Engineer: What is the target, and where does the binder sit?

Analyst: It is a DUF2147 domain-containing protein from a Saprospiraceae bacterium. An 81-residue minibinder sits against a loop and its neighbouring strands. All structures and effects here come from a model, so they are plausible predictions that no measurement has confirmed.

Engineer: The target sequence is MRALLIMIFATGALQLSGQSPIGVWKSIDDTDGKAKSHIEIFEQNGKLHGKVIKLLANADITHCHKCKDDRKGKSLVDMIIIKDMKSTDDAWDHGLILDPAKGKEYKCKISLKDENTLNVRGYIGQPIFGRTQHWYRVTDSE

The starting binder is QEDVDEEALKKYSPEQLDKLFRDFLRDAGLEDNEENVQELLRLFPNGATFYRFFDDFFQRTGGDFSPEDFREELRKYGESQ

A model of the two together, with the target as the first chain:
Amino acid sequence: MRALLIMIFATGALQLSGQSPIGVWKSIDDTDGKAKSHIEIFEQNGKLHGKVIKLLANADITHCHKCKDDRKGKSLVDMIIIKDMKSTDDAWDHGLILDPAKGKEYKCKISLKDENTLNVRGYIGQPIFGRTQHWYRVTDSE
Amino acid sequence: QEDVDEEALKKYSPEQLDKLFRDFLRDAGLEDNEENVQELLRLFPNGATFYRFFDDFFQRTGGDFSPEDFREELRKYGESQ
């Protein structure tokens, strides 16, 4: 019976640091090197999704006029642009990412390069056919 | 470029190469049918040759291409062989 008291240690609290893509990220466009938005990555039903929560001064567009689905003509703020990311051993894969400027979706793989740097890879077919952007974690001081 | 194992791509079985082409055709907005798969097999005898062709095209276009753009690129490639 006294072994149960040891399990009250805040062991769960020690597992919250920096191990997940969940959080807010500054998206960097790899074509011009400029920060475009803040993306909140969040979990729902065991999958990750990504929502635009803020547009930055260098954002090229505010609405997805080229989207071909129910996002056509909608504001980018609050738009889901990353969908249905499934956990793998060391990454999240098999989801979709929208490029709102092009209105085009790609398969998506994301992984942590480190605690504050996210690899975001959009690809066609298999992951080797694509491009990677590097997004940087936004802290509360920003 | 990331660490791509071209030796492994060269050794893809016919089944692996078939899957690679069909996955690509579907994602590129092309029909996943036997005619299209056979054209890719004719042009690209292994996975490494297709990787080099498509990676170059993808980087130049930023992934922003139509099925028609891809077919034109295939025609140019086939003529250069």

Which parts meet?

Analyst: The binder's second and fourth helices meet the target loop from Ile124 to Phe129, with Lys107 and Arg131 on strands nearby. A binder loop, Gly62 to Phe65, makes backbone hydrogen bonds to target Lys102, Lys104 and Tyr106. Each mutant is compared with the incumbent, the best design so far.

Engineer: Binder Gln59, in the fourth helix, rests against target Arg131. What does Q59E do?

Analyst: It is predicted to strengthen binding, and becomes the incumbent. Glu59 forms a salt bridge with Arg131, and binder Asp55 gains a salt bridge and a backbone hydrogen bond there, though Phe58 leaves target Ile124. Negative charge probably suits this positive spot.

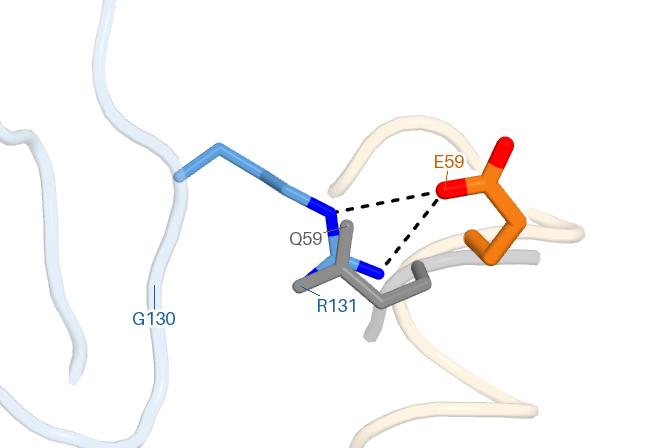
Q59E beside target Gly130 and Arg131, with the old side chain gray, the new one orange and target residues blue. Dashes in these pictures mark polar contacts in a single prediction; the text counts only contacts that most of the models share.

Engineer: Phe65, in the binder loop, touches target Ile124 and makes a backbone hydrogen bond to Lys104. What about F65Y?

Analyst: Predicted binding weakens. The backbone bond survives, but the Ile124 contact goes, as does Phe58's contact with target Gly130. The added hydroxyl may sit poorly in hydrophobic surroundings.

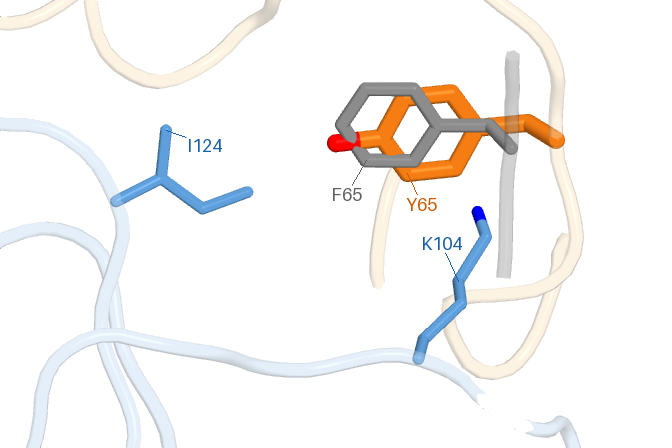
F65Y with target Lys104 and Ile124.

Engineer: Binder Asp55 and Glu59 both pair with target Arg131. How does D55L+E59K fare?

Analyst: It is predicted to weaken binding greatly. Neither new residue holds a target contact, although binder Gly63 gains a backbone bond to Lys104. Leucine cannot pair with arginine and lysine probably repels it, but their shares cannot be separated.

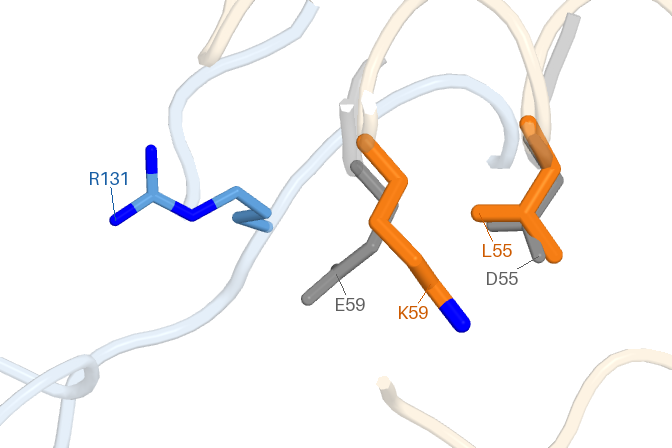
D55L+E59K near target Arg131.

Engineer: Asp27, in the binder's second helix, forms a salt bridge with target Lys107, hydrogen-bonds to the Gly125 backbone and touches Ile124. Tyr51, in the fourth, lies against target Phe129. And D27F+Y51I?

Analyst: The pair is expected to weaken binding severely, and the model cannot place the binder reliably. Phenylalanine can make neither of aspartate's polar bonds, a plausible cause, though losing the tyrosine ring may also matter.

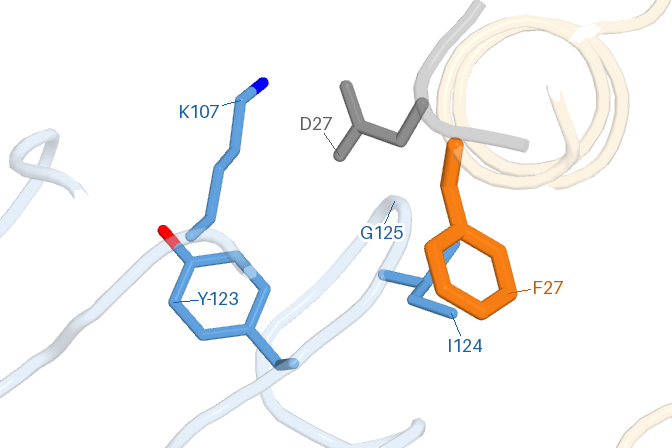
D27F overlaid on the incumbent's pose, with target Lys107, Tyr123, Ile124 and Gly125.

Engineer: Glu2, near the binder's N-terminus, has a salt bridge with target Arg121 in the incumbent. Does E2S change anything?

Analyst: Predicted binding is essentially unchanged, so the incumbent stays. Ser2 makes no lasting contact. A salt bridge from a probably mobile tail may be worth little.

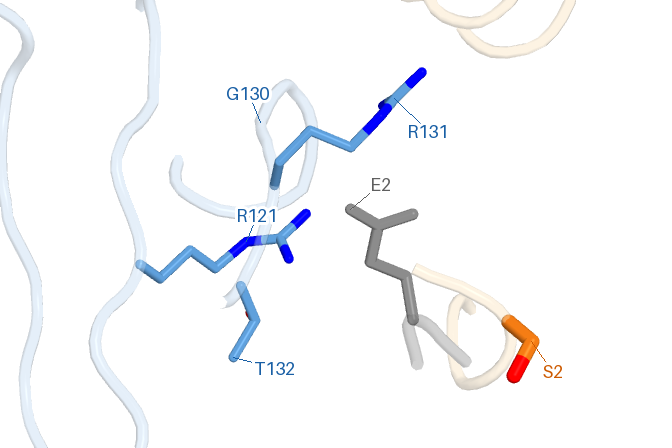
E2S near target Arg121, Gly130, Arg131 and Thr132.

Engineer: Phe58, in the binder's fourth helix, lies against target Tyr106, Gly130 and Arg131. What happens with F58L?

Analyst: This mutation is predicted to weaken binding. Leu58 touches Phe129 instead, and both Asp55 and Glu59 lose their bonds to Arg131. The broad ring may help hold that arginine near the acids.

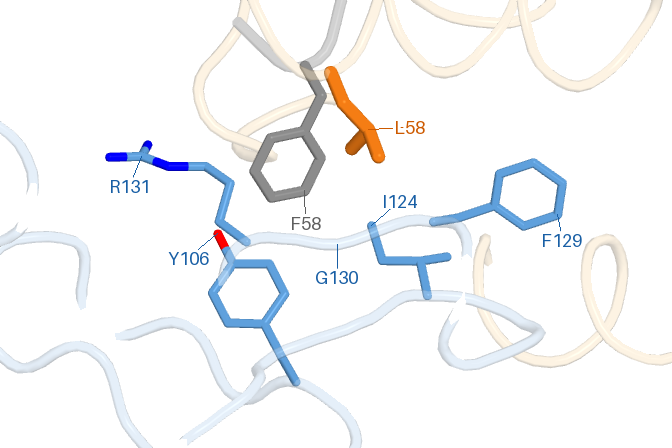
F58L among target Tyr106, Ile124, Phe129, Gly130 and Arg131.

Engineer: Binder Leu20, in the second helix, touches target Gln126 and Phe129, while Ser80, in the last helix, has no steady contact. What about L20M+S80A?

Analyst: Together they are predicted to strengthen binding, and both carry forward. Met20 keeps the same partners, and Ala80 stays off the interface. Flexible methionine might fit better, or alanine might stabilise its helix; the contacts do not settle it.

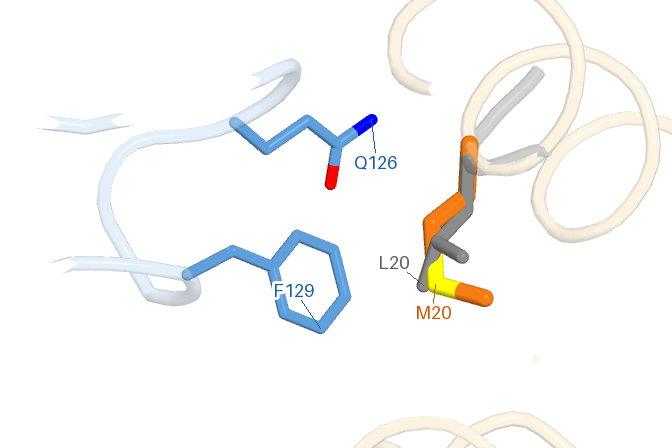
L20M with target Gln126 and Phe129.

Engineer: Binder Asp55 has its salt bridge and backbone bond with target Arg131. What does D55G do?

Analyst: The model predicts much weaker binding. Gly55 has no stable contact, and binder Asp23 loses its hydrogen bond to target Gln126. Besides removing the charge, glycine probably loosens the fourth helix.

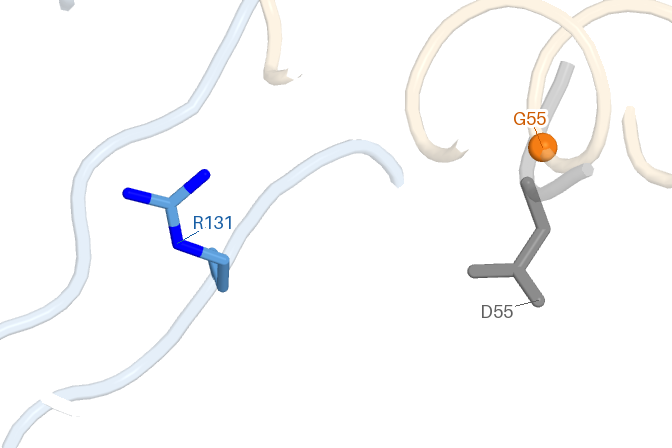
D55G near target Arg131.

Engineer: Gly62, in the binder loop, makes a backbone hydrogen bond to target Lys102. And G62Q?

Analyst: Binding is predicted to stay about level, and the mutation is not kept. Gln62 makes the same bond, which presumably needs no particular side chain.

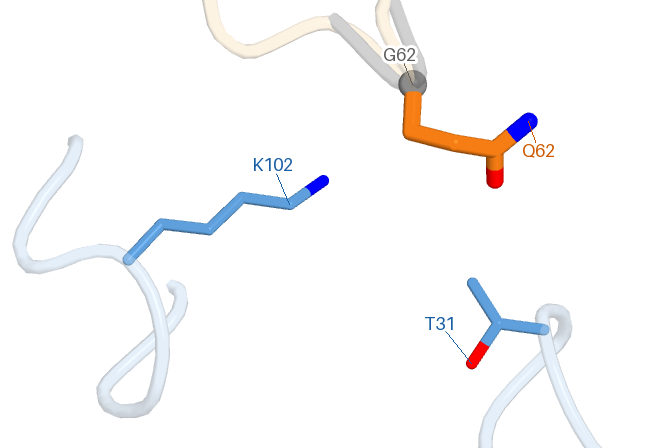
G62Q with target Thr31 and Lys102.

Engineer: Phe24, in the binder's second helix, rests on target Ile124. How does F24H fare?

Analyst: It is predicted to weaken binding sharply. His24 hydrogen-bonds to the Ile124 backbone and touches Gly125, Gln126 and Phe129, while Asp55 loses its backbone bond to target Arg131. The new contacts may not repay the cost of burying a polar ring.

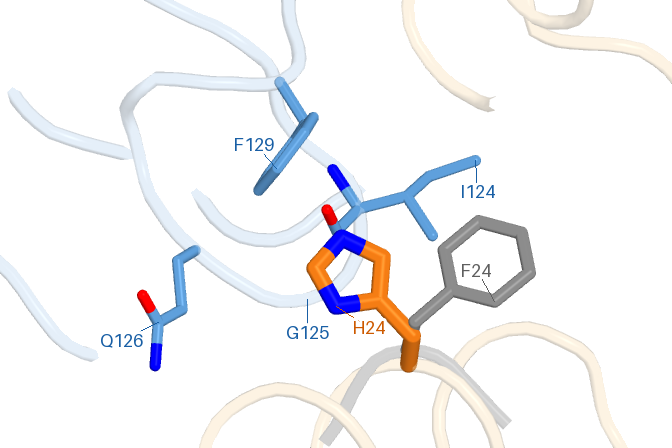
F24H against target Ile124, Gly125, Gln126 and Phe129.

Engineer: And F24V, replacing that same ring on target Ile124?

Analyst: Valine is predicted to strengthen binding, and this mutant becomes the incumbent. Val24 touches target Phe129, Phe58 now reaches it too, and Tyr51 regains target Ile128. A small hydrophobic side chain may let the loop settle between the helices. Asp55 loses its bonds to Arg131, so those appear dispensable in this arrangement.

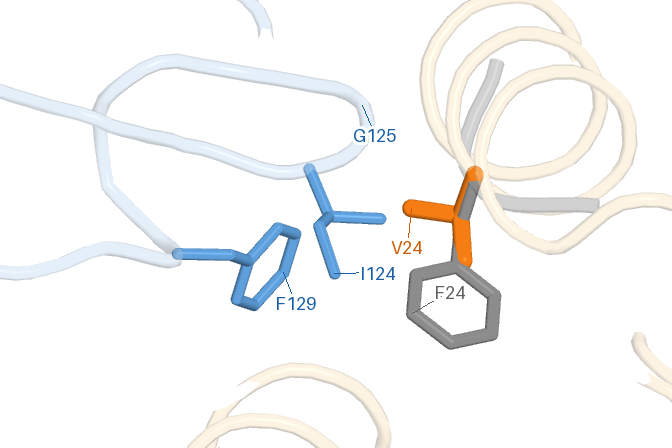
F24V with target Ile124, Gly125 and Phe129.

Engineer: Val4, in the binder's N-terminal tail, has no steady target contact. What about V4N?

Analyst: Binding is predicted to weaken. Asn4 also stays clear of the target, yet Asp23's hydrogen bond to target Gln126 disappears. The contacts offer no clear explanation for this distant effect.

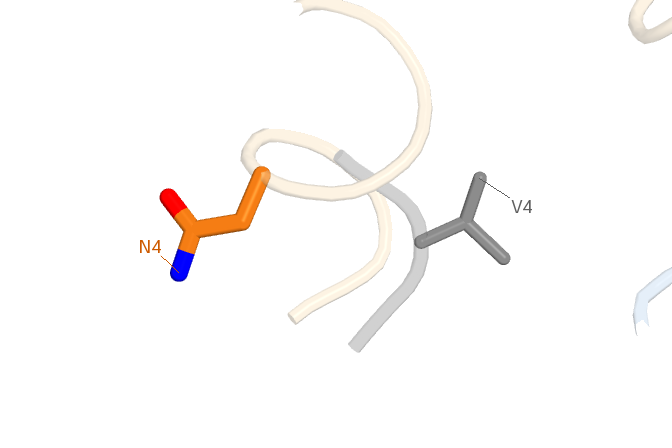
V4N, with the old binder overlaid on the new pose and no target residue near enough to draw.

Engineer: In this incumbent, neither binder Glu2 nor Phe57, in the fourth helix, holds a target contact. What does E2F+F57L do?

Analyst: It leaves predicted binding much the same and is not adopted. Phe2 reaches target Arg121, Pro127 and Ile128, Leu57 makes no steady contact, and Gly63 gains a backbone bond to target Lys104. Packing from the tail may add little, or the other mutation may offset it.

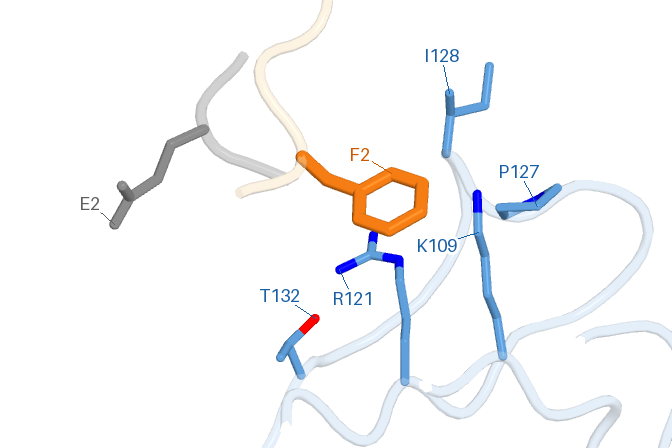
E2F near target Lys109, Arg121, Pro127, Ile128 and Thr132, with the old binder overlaid on the new pose.

Engineer: Binder Val24 sits against target Phe129. What happens with V24L?

Analyst: Leucine is predicted to weaken binding. It touches both Ile124 and Phe129, but binder Phe54 loses Ile124 and Asp23 loses its bond to Gln126. The extra bulk probably crowds out the neighbours' contacts.

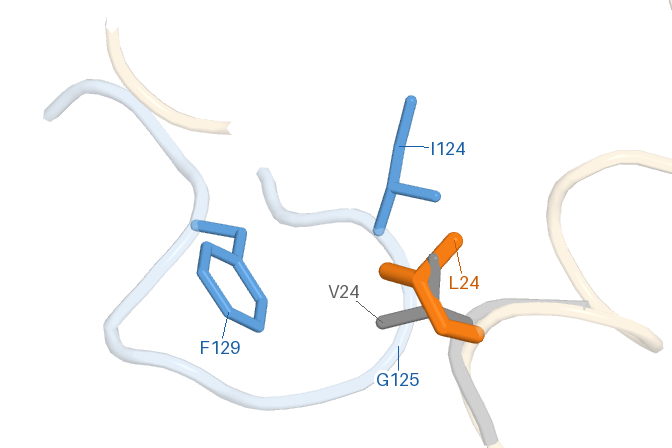
V24L with target Ile124, Gly125 and Phe129.

Engineer: Gly63, in the binder loop, makes a backbone hydrogen bond to target Tyr106. And G63W?

Analyst: The prediction is for weaker binding. Trp63 keeps the bond and spreads over target Tyr106, Tyr123, Ile124 and Phe129 to Arg131. However, Phe58 loses Gly130 and Arg131, and Tyr51 loses Ile128. The large ring seems to displace existing packing.

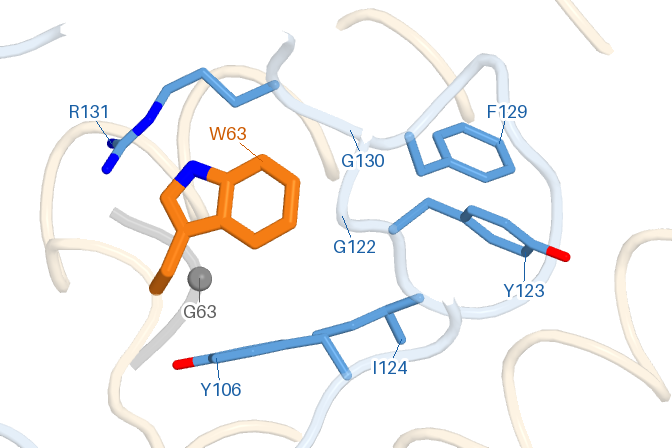
G63W among target Tyr106, Gly122, Tyr123, Ile124, Phe129, Gly130 and Arg131.

Engineer: Binder Met20 touches target Gln126 and Phe129, and Val24 touches Phe129. How does M20A+V24F fare?

Analyst: It is predicted to weaken binding substantially. The binder shifts, with Ala20 reaching only Gln126, Phe24 back on Ile124, and Phe58 off Phe129. Losing all that packing on Phe129 is a likely cause. Phenylalanine already trailed valine here, so alanine cannot take all the blame.

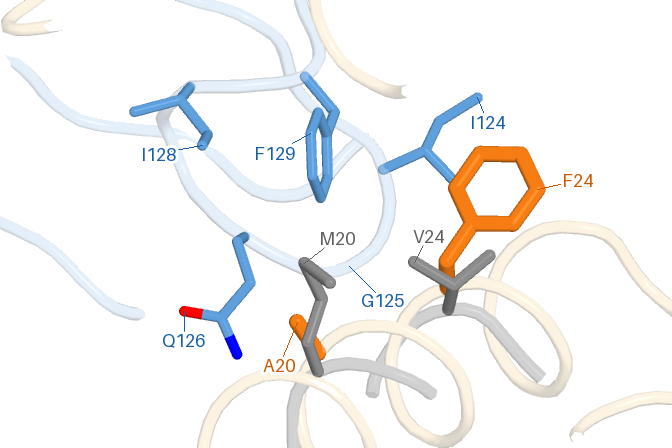
M20A+V24F with target Ile124, Gly125, Gln126, Ile128 and Phe129.

Engineer: Phe54, in the binder's fourth helix, contacts target Ile124 and Phe129. What about F54I?

Analyst: A large loss of binding strength is predicted. Ile54 keeps only Phe129. The shorter, branched side chain probably cannot span the two hydrophobic residues.

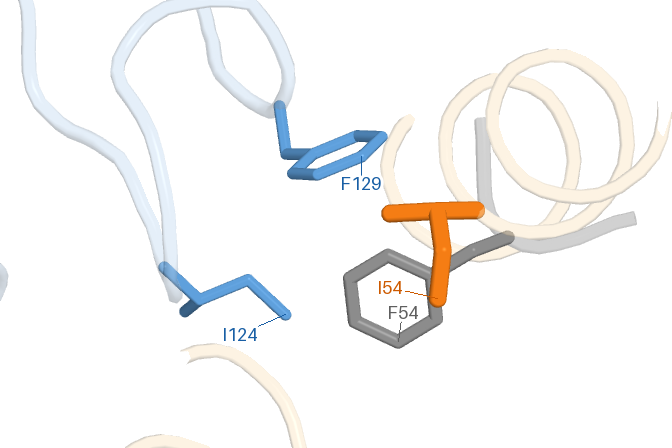
F54I with target Ile124 and Phe129.

Engineer: With binder Phe54 on that same pair, and Glu59 now only grazing target Arg131, what does F54M+E59D do?

Analyst: This mutant is predicted to weaken binding. Met54 retains both partners, while Asp59 has no lasting contact. Methionine may fill the space less well than a flat ring, or the shorter acid may lose some attraction; neither mutation is isolated.

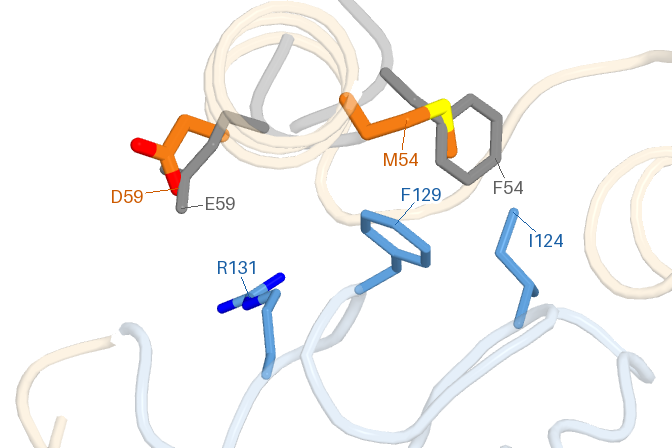
F54M+E59D with target Ile124, Phe129 and Arg131.

Engineer: Binder Val24 meets target Phe129, and Asp27 touches Ile124 and bonds to Lys107 and the Gly125 backbone. And V24N+D27N?

Analyst: Binding is predicted to weaken drastically, and no dependable pose emerges. One mutation puts a polar group against Phe129 and the other removes the charge facing Lys107, so either could be responsible.

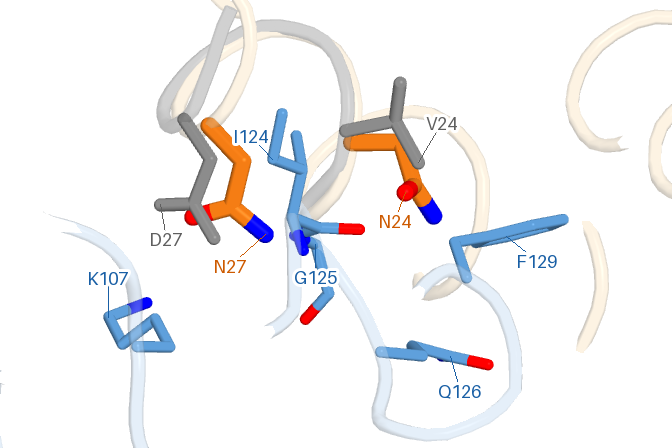
V24N+D27N overlaid on the incumbent's pose, with target Lys107, Ile124, Gly125, Gln126 and Phe129.

Engineer: Which design is best overall?

Analyst: The one carrying L20M+F24V+Q59E+S80A. It is predicted to bind far more strongly than the start, and the model is confident of its interface.

Its sequence is QEDVDEEALKKYSPEQLDKMFRDVLRDAGLEDNEENVQELLRLFPNGATFYRFFDDFFERTGGDFSPEDFREELRKYGEAQ

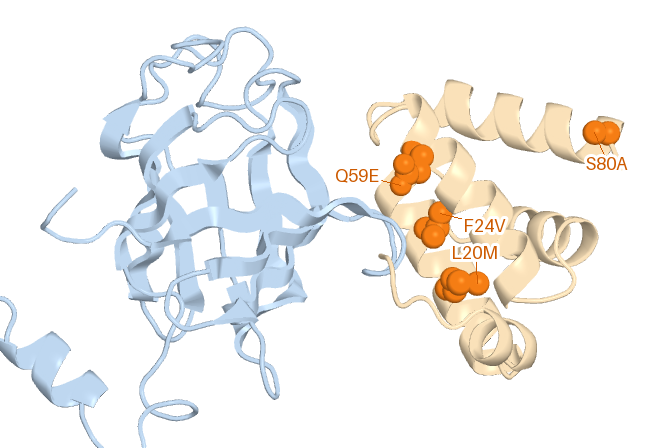
The final complex, with the target pale blue, the binder pale orange and side chains differing from the start as orange spheres.

Engineer: So what does this target want from a binder?

Analyst: The predictions favor hydrophobic packing around target Ile124 and Phe129. On the binder, that means phenylalanine at 54, 58 and 65, a small valine at 24, and support from Met20, Phe50 and Tyr51.

Around that core, they favor Asp27 facing target Lys107 and Gly125, though it is never mutated alone, and Asp23 bonding to Gln126. Acids at binder positions 55 and 59 are preferred near Arg131, even though their salt bridges do not persist in the final design. The binder loop contributes backbone bonds, tolerating glutamine at 62 while preferring glycine to tryptophan at 63.

They argue against bulky or polar residues at 24, giving up the rings at 54 and 58, a hydroxyl at 65, glycine at 55, and stripping the acids that face the target's positive charges. Extra contacts alone are no sign of stronger predicted binding, especially when they displace the packing around the target loop.